# Tuning a nanobody against CheW2

The nanobody covers a patch of β-strands and a short helix on CheW2, a bacterial CheW chemotaxis protein. This surface mixes leucines and valines with charged side chains and exposed backbone. All structures and binding outcomes here come from computed models of the complex, and none is measured.

Target sequence: MSSLVRLLGFSLSGQRYALHLDAVDRVISSVEITRLPNAPDIVLGVVNVQGRVLPVFNIRKRFGIPDKEIDLTDHLIIAHTIRRTVILLTDSVNGVIECSEQEVTKTEKIIPGMGYIEGIVKFENGMIFIHDLNQFLSLDEEKALDDALYQ

Starting nanobody: QVQLQESGGGLVQAGGSLRLSCAVSGSPVSSLVMDWYRQAPGKQRELVASLLPGDFASYADSVKGRFTITRDNAKNTVYLQMNSLKPEDTAVYYCHAMKKGGGRGSRSGHYWGQGTQVTVSS

Modelled complex:
Amino acid sequence: MSSLVRLLGFSLSGQRYALHLDAVDRVISSVEITRLPNAPDIVLGVVNVQGRVLPVFNIRKRFGIPDKEIDLTDHLIIAHTIRRTVILLTDSVNGVIECSEQEVTKTEKIIPGMGYIEGIVKFENGMIFIHDLNQFLSLDEEKALDDALYQ
Amino acid sequence: QVQLQESGGGLVQAGGSLRLSCAVSGSPVSSLVMDWYRQAPGKQRELVASLLPGDFASYADSVKGRFTITRDNAKNTVYLQMNSLKPEDTAVYYCHAMKKGGGRGSRSGHYWGQGTQVTVSS
Repeated sequence: MSSLVRLLGFSLSGQRYALHLDAVDRVISSVEITRLPNAPDIVLGVVNVQGRVLPVFNIRKRFGIPDKEIDLTDHLIIAHTIRRTVILLTDSVNGVIECSEQEVTKTEKIIPGMGYIEGIVKFENGMIFIHDLNQFLSLDEEKALDDALYQ
Repeated sequence: QVQLQESGGGLVQAGGSLRLSCAVSGSPVSSLVMDWYRQAPGKQRELVASLLPGDFASYADSVKGRFTITRDNAKNTVYLQMNSLKPEDTAVYYCHAMKKGGGRGSRSGHYWGQGTQVTVSS
């Protein structure tokens, strides 16, 4: 009856996050990531997906979460921003989540200084932070990534 | 236009198995987010299983380990294998597909089948 929000849930170091499912292309198993010289620190490198060279984002760094070694059981989320197709490296993908718009608390005033989190959904055992992927890179970082990819 | 037709429902005793099928036309099943939902009488519809492009599957906690979602690209069909069925699994099961728009903030399309009844007797 109410407007529904469909999300893809994922985890980083035991914390639960989500993306809008509309932004998600697919989920694949982790593969070797090729270092991209001169890319912004927030970019781990690139992966070739069927002839497309796609940047892999270090979302741990943006959220201030300690680095960990990449595990073969990790998953890559291929997703779109308004500017490009990107890859997120996650510890695990938890699945599709459906909730009503009323269950989403917008976060403009809840998490100061974190414009890349657009909302929170409360569950019985915790919270899920909805990531705004469009806010992940600054304009300077977007340019630096373009320069590193397309010199 | 994507169209979905479920089949395979029926009456089964507790502990039994059923396999639901969802025939897809109008789009390759491999490019869609395919879901199974269920709705028991007097309850809201709930998401049971999802299969994303790239074959990543996820499940509601109530069915993990008992249900398996798969697809056959050659038949353009999605399946829900339901094992160890319980009376609380009784519901109308709906196939759902999400077809992504142009990818740059375009709205996705959502398509539903008409449902197939599953009844699990004790």

Numbering is sequential along each chain and follows no antibody scheme. Swaps always refer to the binder.

At the start, binder D35 in CDR1 forms a salt bridge with target R6. CDR2 lies across target L8, V27, V93, G95 and V96, while CDR3 meets target L21, D22 and V24. From the framework, Y37 touches target E98 and L47 touches target V96.

## Design 1

With S50T + F56Y + S108D, computed binding goes up. In CDR2, T50 still rests against target V96. Y56 keeps its ring on target V27 and V93 and adds hydrogen bonds to the backbone of target V93 and G95.

The new hydroxyl plausibly outweighs two apparent costs: D108 in CDR3 sits near the like-charged target D22, and binder L52 loses its packing on target L8. No swap is isolated, though, and all three carry forward.

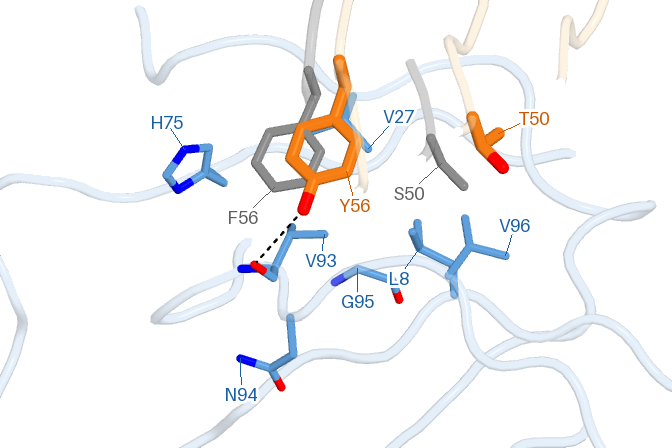
F56Y and S50T near target V27, V93, G95 and V96, with old side chains gray, new ones orange and target residues blue. Dashes in these pictures mark polar contacts in a single prediction; the text counts only contacts that most of the models share.

## Design 2

D35E + Y56R + D108S badly underperforms in silico, giving no reliable pose, and is dropped. Losing the ring that covers target V27 and V93 is a likely cause, although lengthening the acid paired with target R6 could also matter.

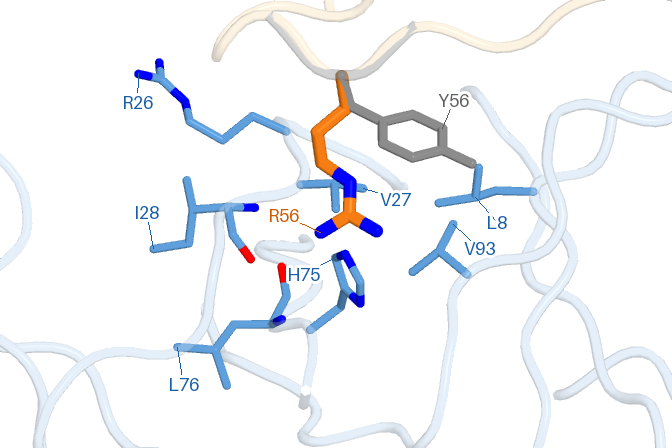
Y56R overlaid on the earlier pose, near target V27, H75 and V93.

## Design 3

T50R + S58G + M98L is expected to reduce affinity sharply, and the binder cannot be placed with confidence. Arginine may be too large and charged for the spot against target V96. Glycine may also loosen CDR2 where S58 hydrogen-bonds to that valine's backbone. Design 1 stays the best design so far.

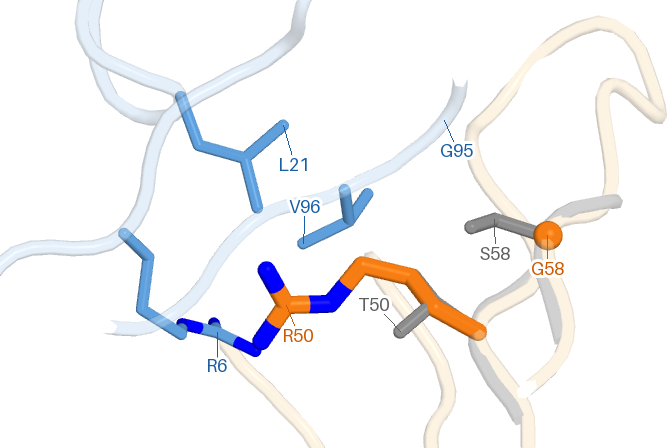
T50R and S58G superimposed on the earlier pose, beside target G95 and V96.

## Design 4

M98E alone outperforms design 1 in silico. The CDR3 methionine only grazes target R6, L21 and D22, whereas glutamate forms a salt bridge with R6. The gain probably comes from giving that arginine a second acidic partner alongside binder D35. This becomes the best design so far.

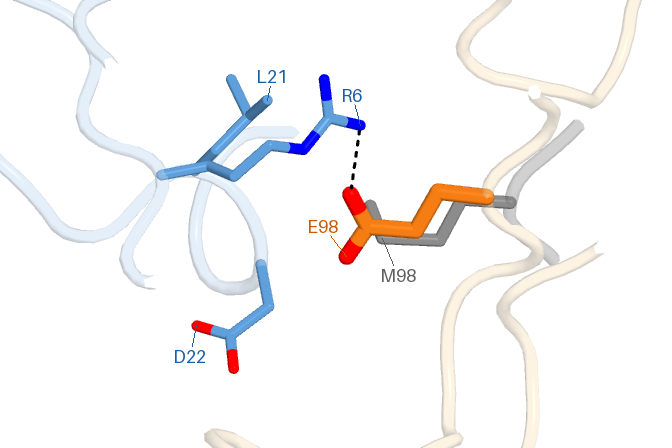
M98E with target R6, L21 and D22.

## Design 5

Computed binding falls steeply with D35Q + L52E + S58R, and no dependable pose emerges. Each swap has a possible cost. Q35 gives up the charge facing target R6, E52 brings an acid near hydrophobic target L8, L21 and V27, and R58 may crowd target G95. None is kept.

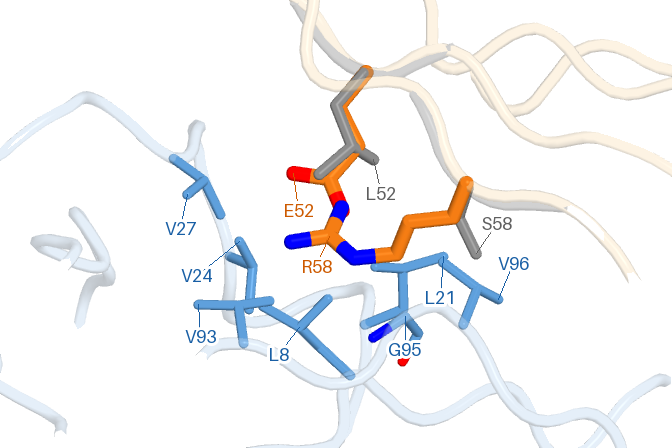
S58R and L52E laid onto the earlier pose, near target L8, L21, V27 and G95.

## Design 6

D35N is expected to reduce affinity relative to design 4. Asparagine is about the size of aspartate but neutral, and the salt bridge to target R6 fades to a glancing contact, suggesting that the charge matters. Binder R104 in CDR3 also leaves target H20 and E118 for the backbone of target I82. D35 stays.

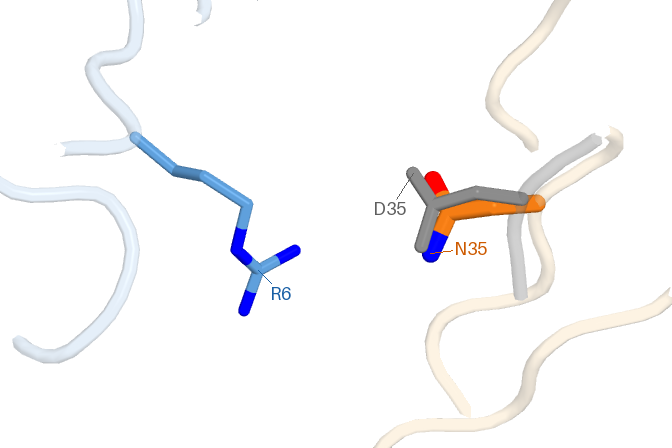
D35N beside target R6.

## Design 7

D35E + P53L + R104K + H110S underperforms design 4 in silico. E35 preserves the bridge to target R6, and L53 in CDR2 gains packing against target R26. However, K104 loses the arginine's contacts with target H20, D22 and E118, and S110 in CDR3 loses a faint touch on target R6. The pose also shifts, so blame is hard to assign, and the set is discarded.

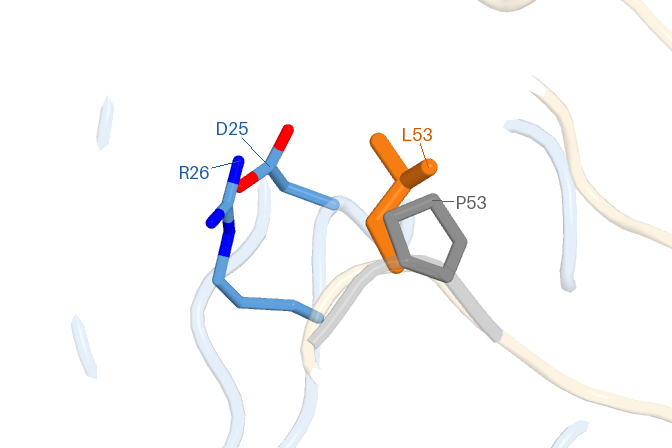
P53L next to target D25 and R26.

## Design 8

With L52Y + P53F + E98F + G105P, computed binding drops a long way and the pose is uncertain. F98 cannot form the salt bridge to target R6. Two new rings in CDR2 and a rigid proline in CDR3 may also fit poorly at positions that previously just brush the target. Design 4 stands.

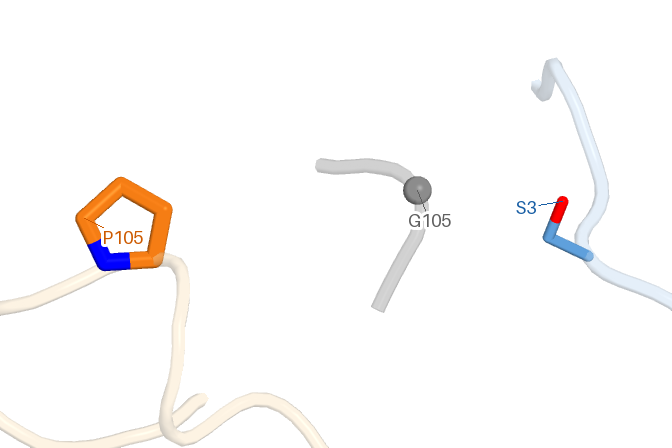
G105P overlaid on the earlier pose, near target S3.

## Design 9

E98R + G103E + R104H, all in CDR3, is expected to reduce affinity greatly. Binder position 98 gives up target R6 for a salt bridge with target D22 and a hydrogen bond to the backbone of target L21. Neither E103 nor H104 holds a steady contact. The new bonds apparently fail to cover these losses, and the swaps are dropped.

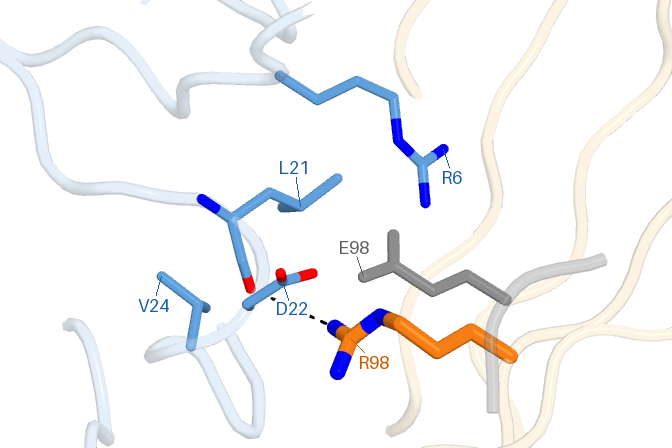
E98R among target R6, L21, D22 and V24.

## Design 10

T50V leaves computed binding essentially unchanged. Valine sits against target V96 as the similarly shaped threonine does, so the hydroxyl seems dispensable here. Binder H96 picks up a hydrogen bond to target R6 without a clear benefit. Design 4 remains the best design so far.

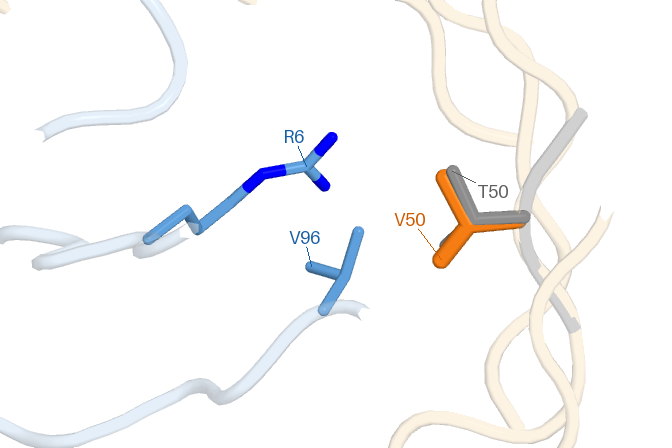
T50V with target R6 and V96.

## Design 11

T50G + Y56R + H96S + R104Y heavily underperforms in silico and is rejected. With no trustworthy pose, only the old contacts offer clues. The swaps remove a side chain from target V96, the ring from target V27 and V93, and the positive charge paired with target E118.

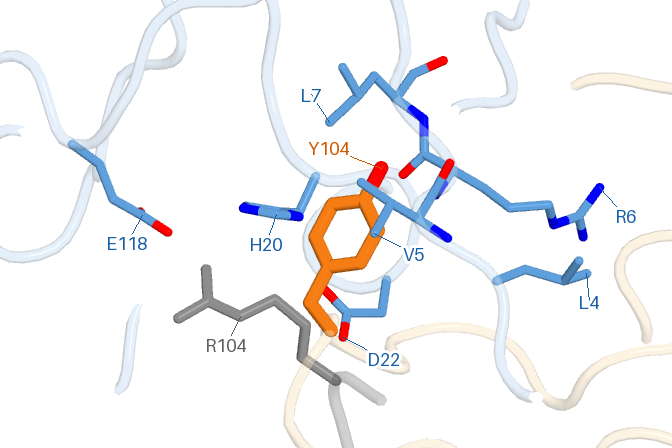
R104Y superimposed on the earlier pose, near target H20, D22 and E118.

## Design 12

Computed binding goes down sharply for H96W + E98W + G105N + H110M, which finds no convincing pose and is set aside. Binder positions 96, 98 and 110 all border target R6. Filling them with large, uncharged side chains removes a salt bridge and may crowd the arginine.

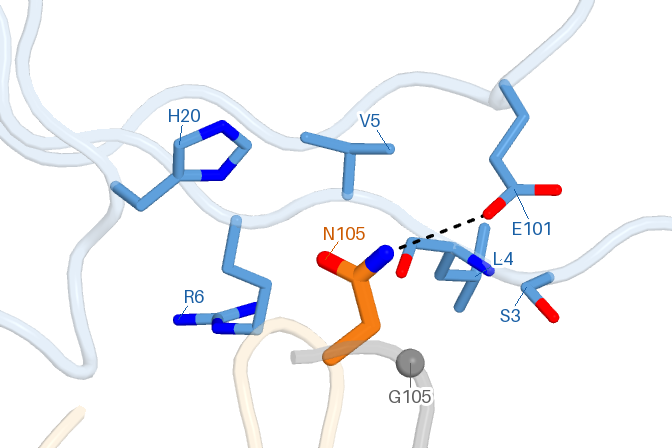
G105N near target S3, R6 and H20.

## Design 13

D35L + T50S + E98V is expected to reduce affinity by a wide margin. S50 still touches target V96, but both salt bridges to target R6 vanish. The pose shifts, and binder R104 loses target H20 and E118. New packing on target L8 and H75 apparently cannot compensate, so design 4 stays.

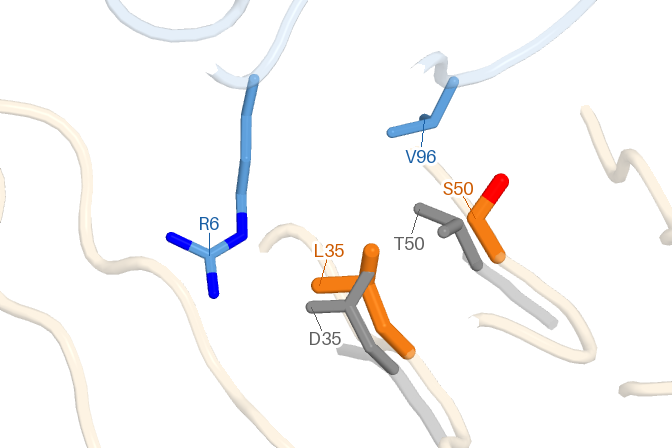
T50S and D35L beside target R6 and V96.

## Design 14

V33M + R104H + H110M strongly underperforms design 4 in silico. M33 in CDR1 gains packing against target L21, but H104 and M110 make no lasting contact, and binder Y37 loses its packing on target E98. As in designs 7 and 9, replacing R104 accompanies a decline, although none of these isolates it. The swaps are not kept.

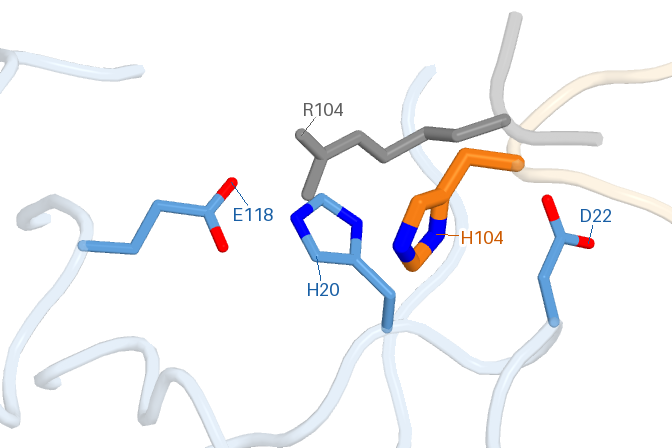
R104H with target H20, D22 and E118.

## Design 15

For D35E + T50F + P53R + S58A, computed binding is far lower and the pose unresolved. Design 7 shows that E35 can still reach target R6, which turns some suspicion toward CDR2. Phenylalanine may be too bulky against target V96, and R53 may repel target R26. This set is also dropped.

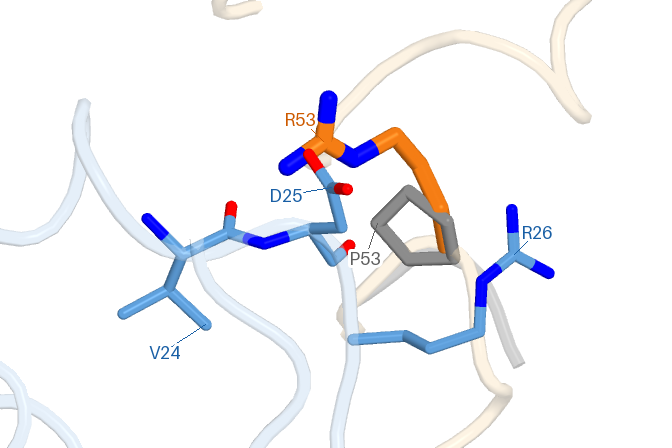
P53R laid onto the earlier pose, beside target V24, D25 and R26.

## Design 16

T50S + Y56L + E98V + G105A is expected to reduce affinity severely, with no reliable placement of the binder. L56 lacks the ring and hydroxyl that tyrosine offers target V93, and V98 cannot pair with target R6. Either loss could contribute, and design 4 is retained.

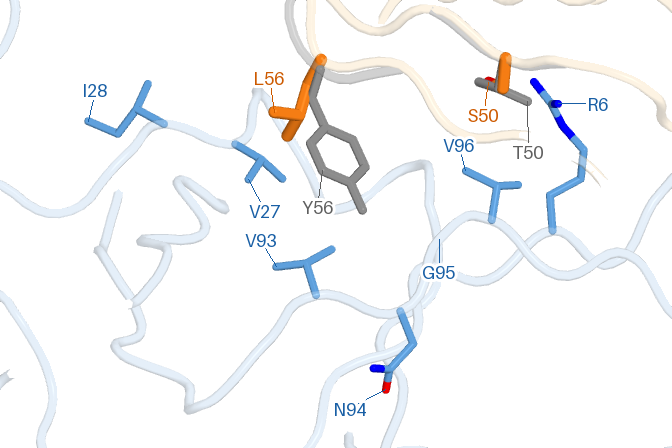
Y56L and T50S overlaid on the earlier pose, near target V27, V93 and V96.

## Design 17

V33I + S58R + G105D sends computed binding far down and is discarded. Like design 5, which shares S58R, it yields no credible pose. Binder S58 lies close against target G95 and the V96 backbone, so there may be little room for arginine, though both designs carry other swaps.

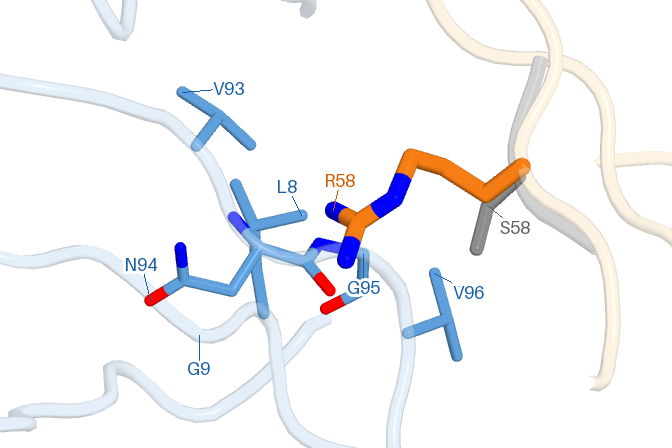
S58R superimposed on the earlier pose, near target N94, G95 and V96.

## Design 18

T50S + K99Q + D108S + G109T is expected to enhance affinity over design 4. S50 maintains the contact with target V96. In CDR3, S108 hydrogen-bonds to target D22 where D108 has no steady partner, and a neutral hydroxyl plausibly suits that acid better. Positions 99 and 109 have no stable target contact before or after, so contacts do not explain any part they play.

Elsewhere, binder Y56 gains packing on target H75, and R104 trades target H20 and E118 for I82, so its earlier partners appear replaceable. All four swaps are kept, and the credit belongs to the set.

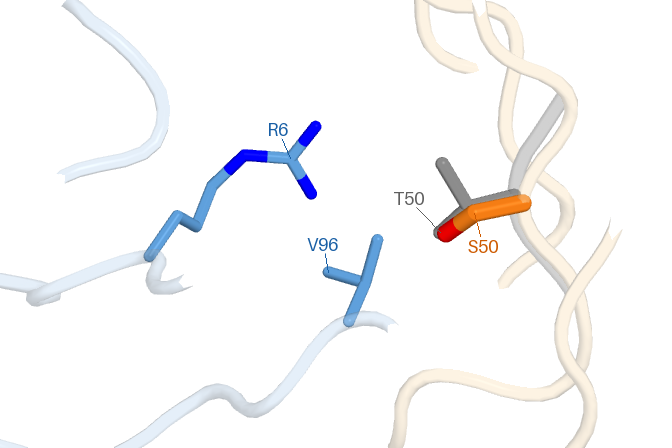
T50S with target R6 and V96.

## The resulting nanobody

Design 18 is the best overall, with a confidently predicted interface and computed binding far above the start. Positions 50 and 108 are serine again, so the net change is F56Y + M98E + K99Q + G109T.

Final sequence: QVQLQESGGGLVQAGGSLRLSCAVSGSPVSSLVMDWYRQAPGKQRELVASLLPGDYASYADSVKGRFTITRDNAKNTVYLQMNSLKPEDTAVYYCHAEQKGGGRGSRSTHYWGQGTQVTVSS

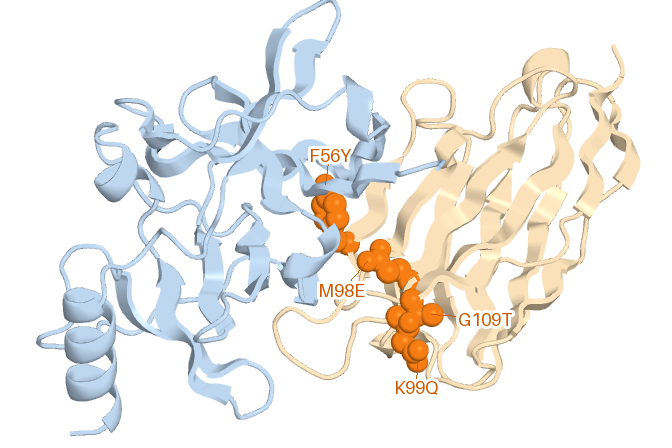
The final complex, with the target pale blue, the binder pale orange and side chains that differ from the start as orange spheres.

## What CheW2 wants from a binder

The predictions favor acids at binder positions 35 and 98, both paired with target R6. Single swaps support each, and binder E98 is favored even though it ends up near target D22.

On the strands, the models favor tyrosine at binder 56, which covers target V27, H75, V93 and G95 and hydrogen-bonds to the backbone. Small side chains suit the area around target G95 and V96: serine, threonine or valine at binder 50, and serine at 58. In CDR3, the evidence from combined swaps leans toward serine at 108, facing target D22, and arginine at 104, which finishes against target I82, R83 and R84. Binder Y37, L47 and K100 also carry contacts, but no design tests alternatives to them.

The predictions argue against removing either acid from target R6. With less certainty, they also disfavor losing the ring at binder 56, replacing R104, or putting bulky side chains at binder 50 and 58.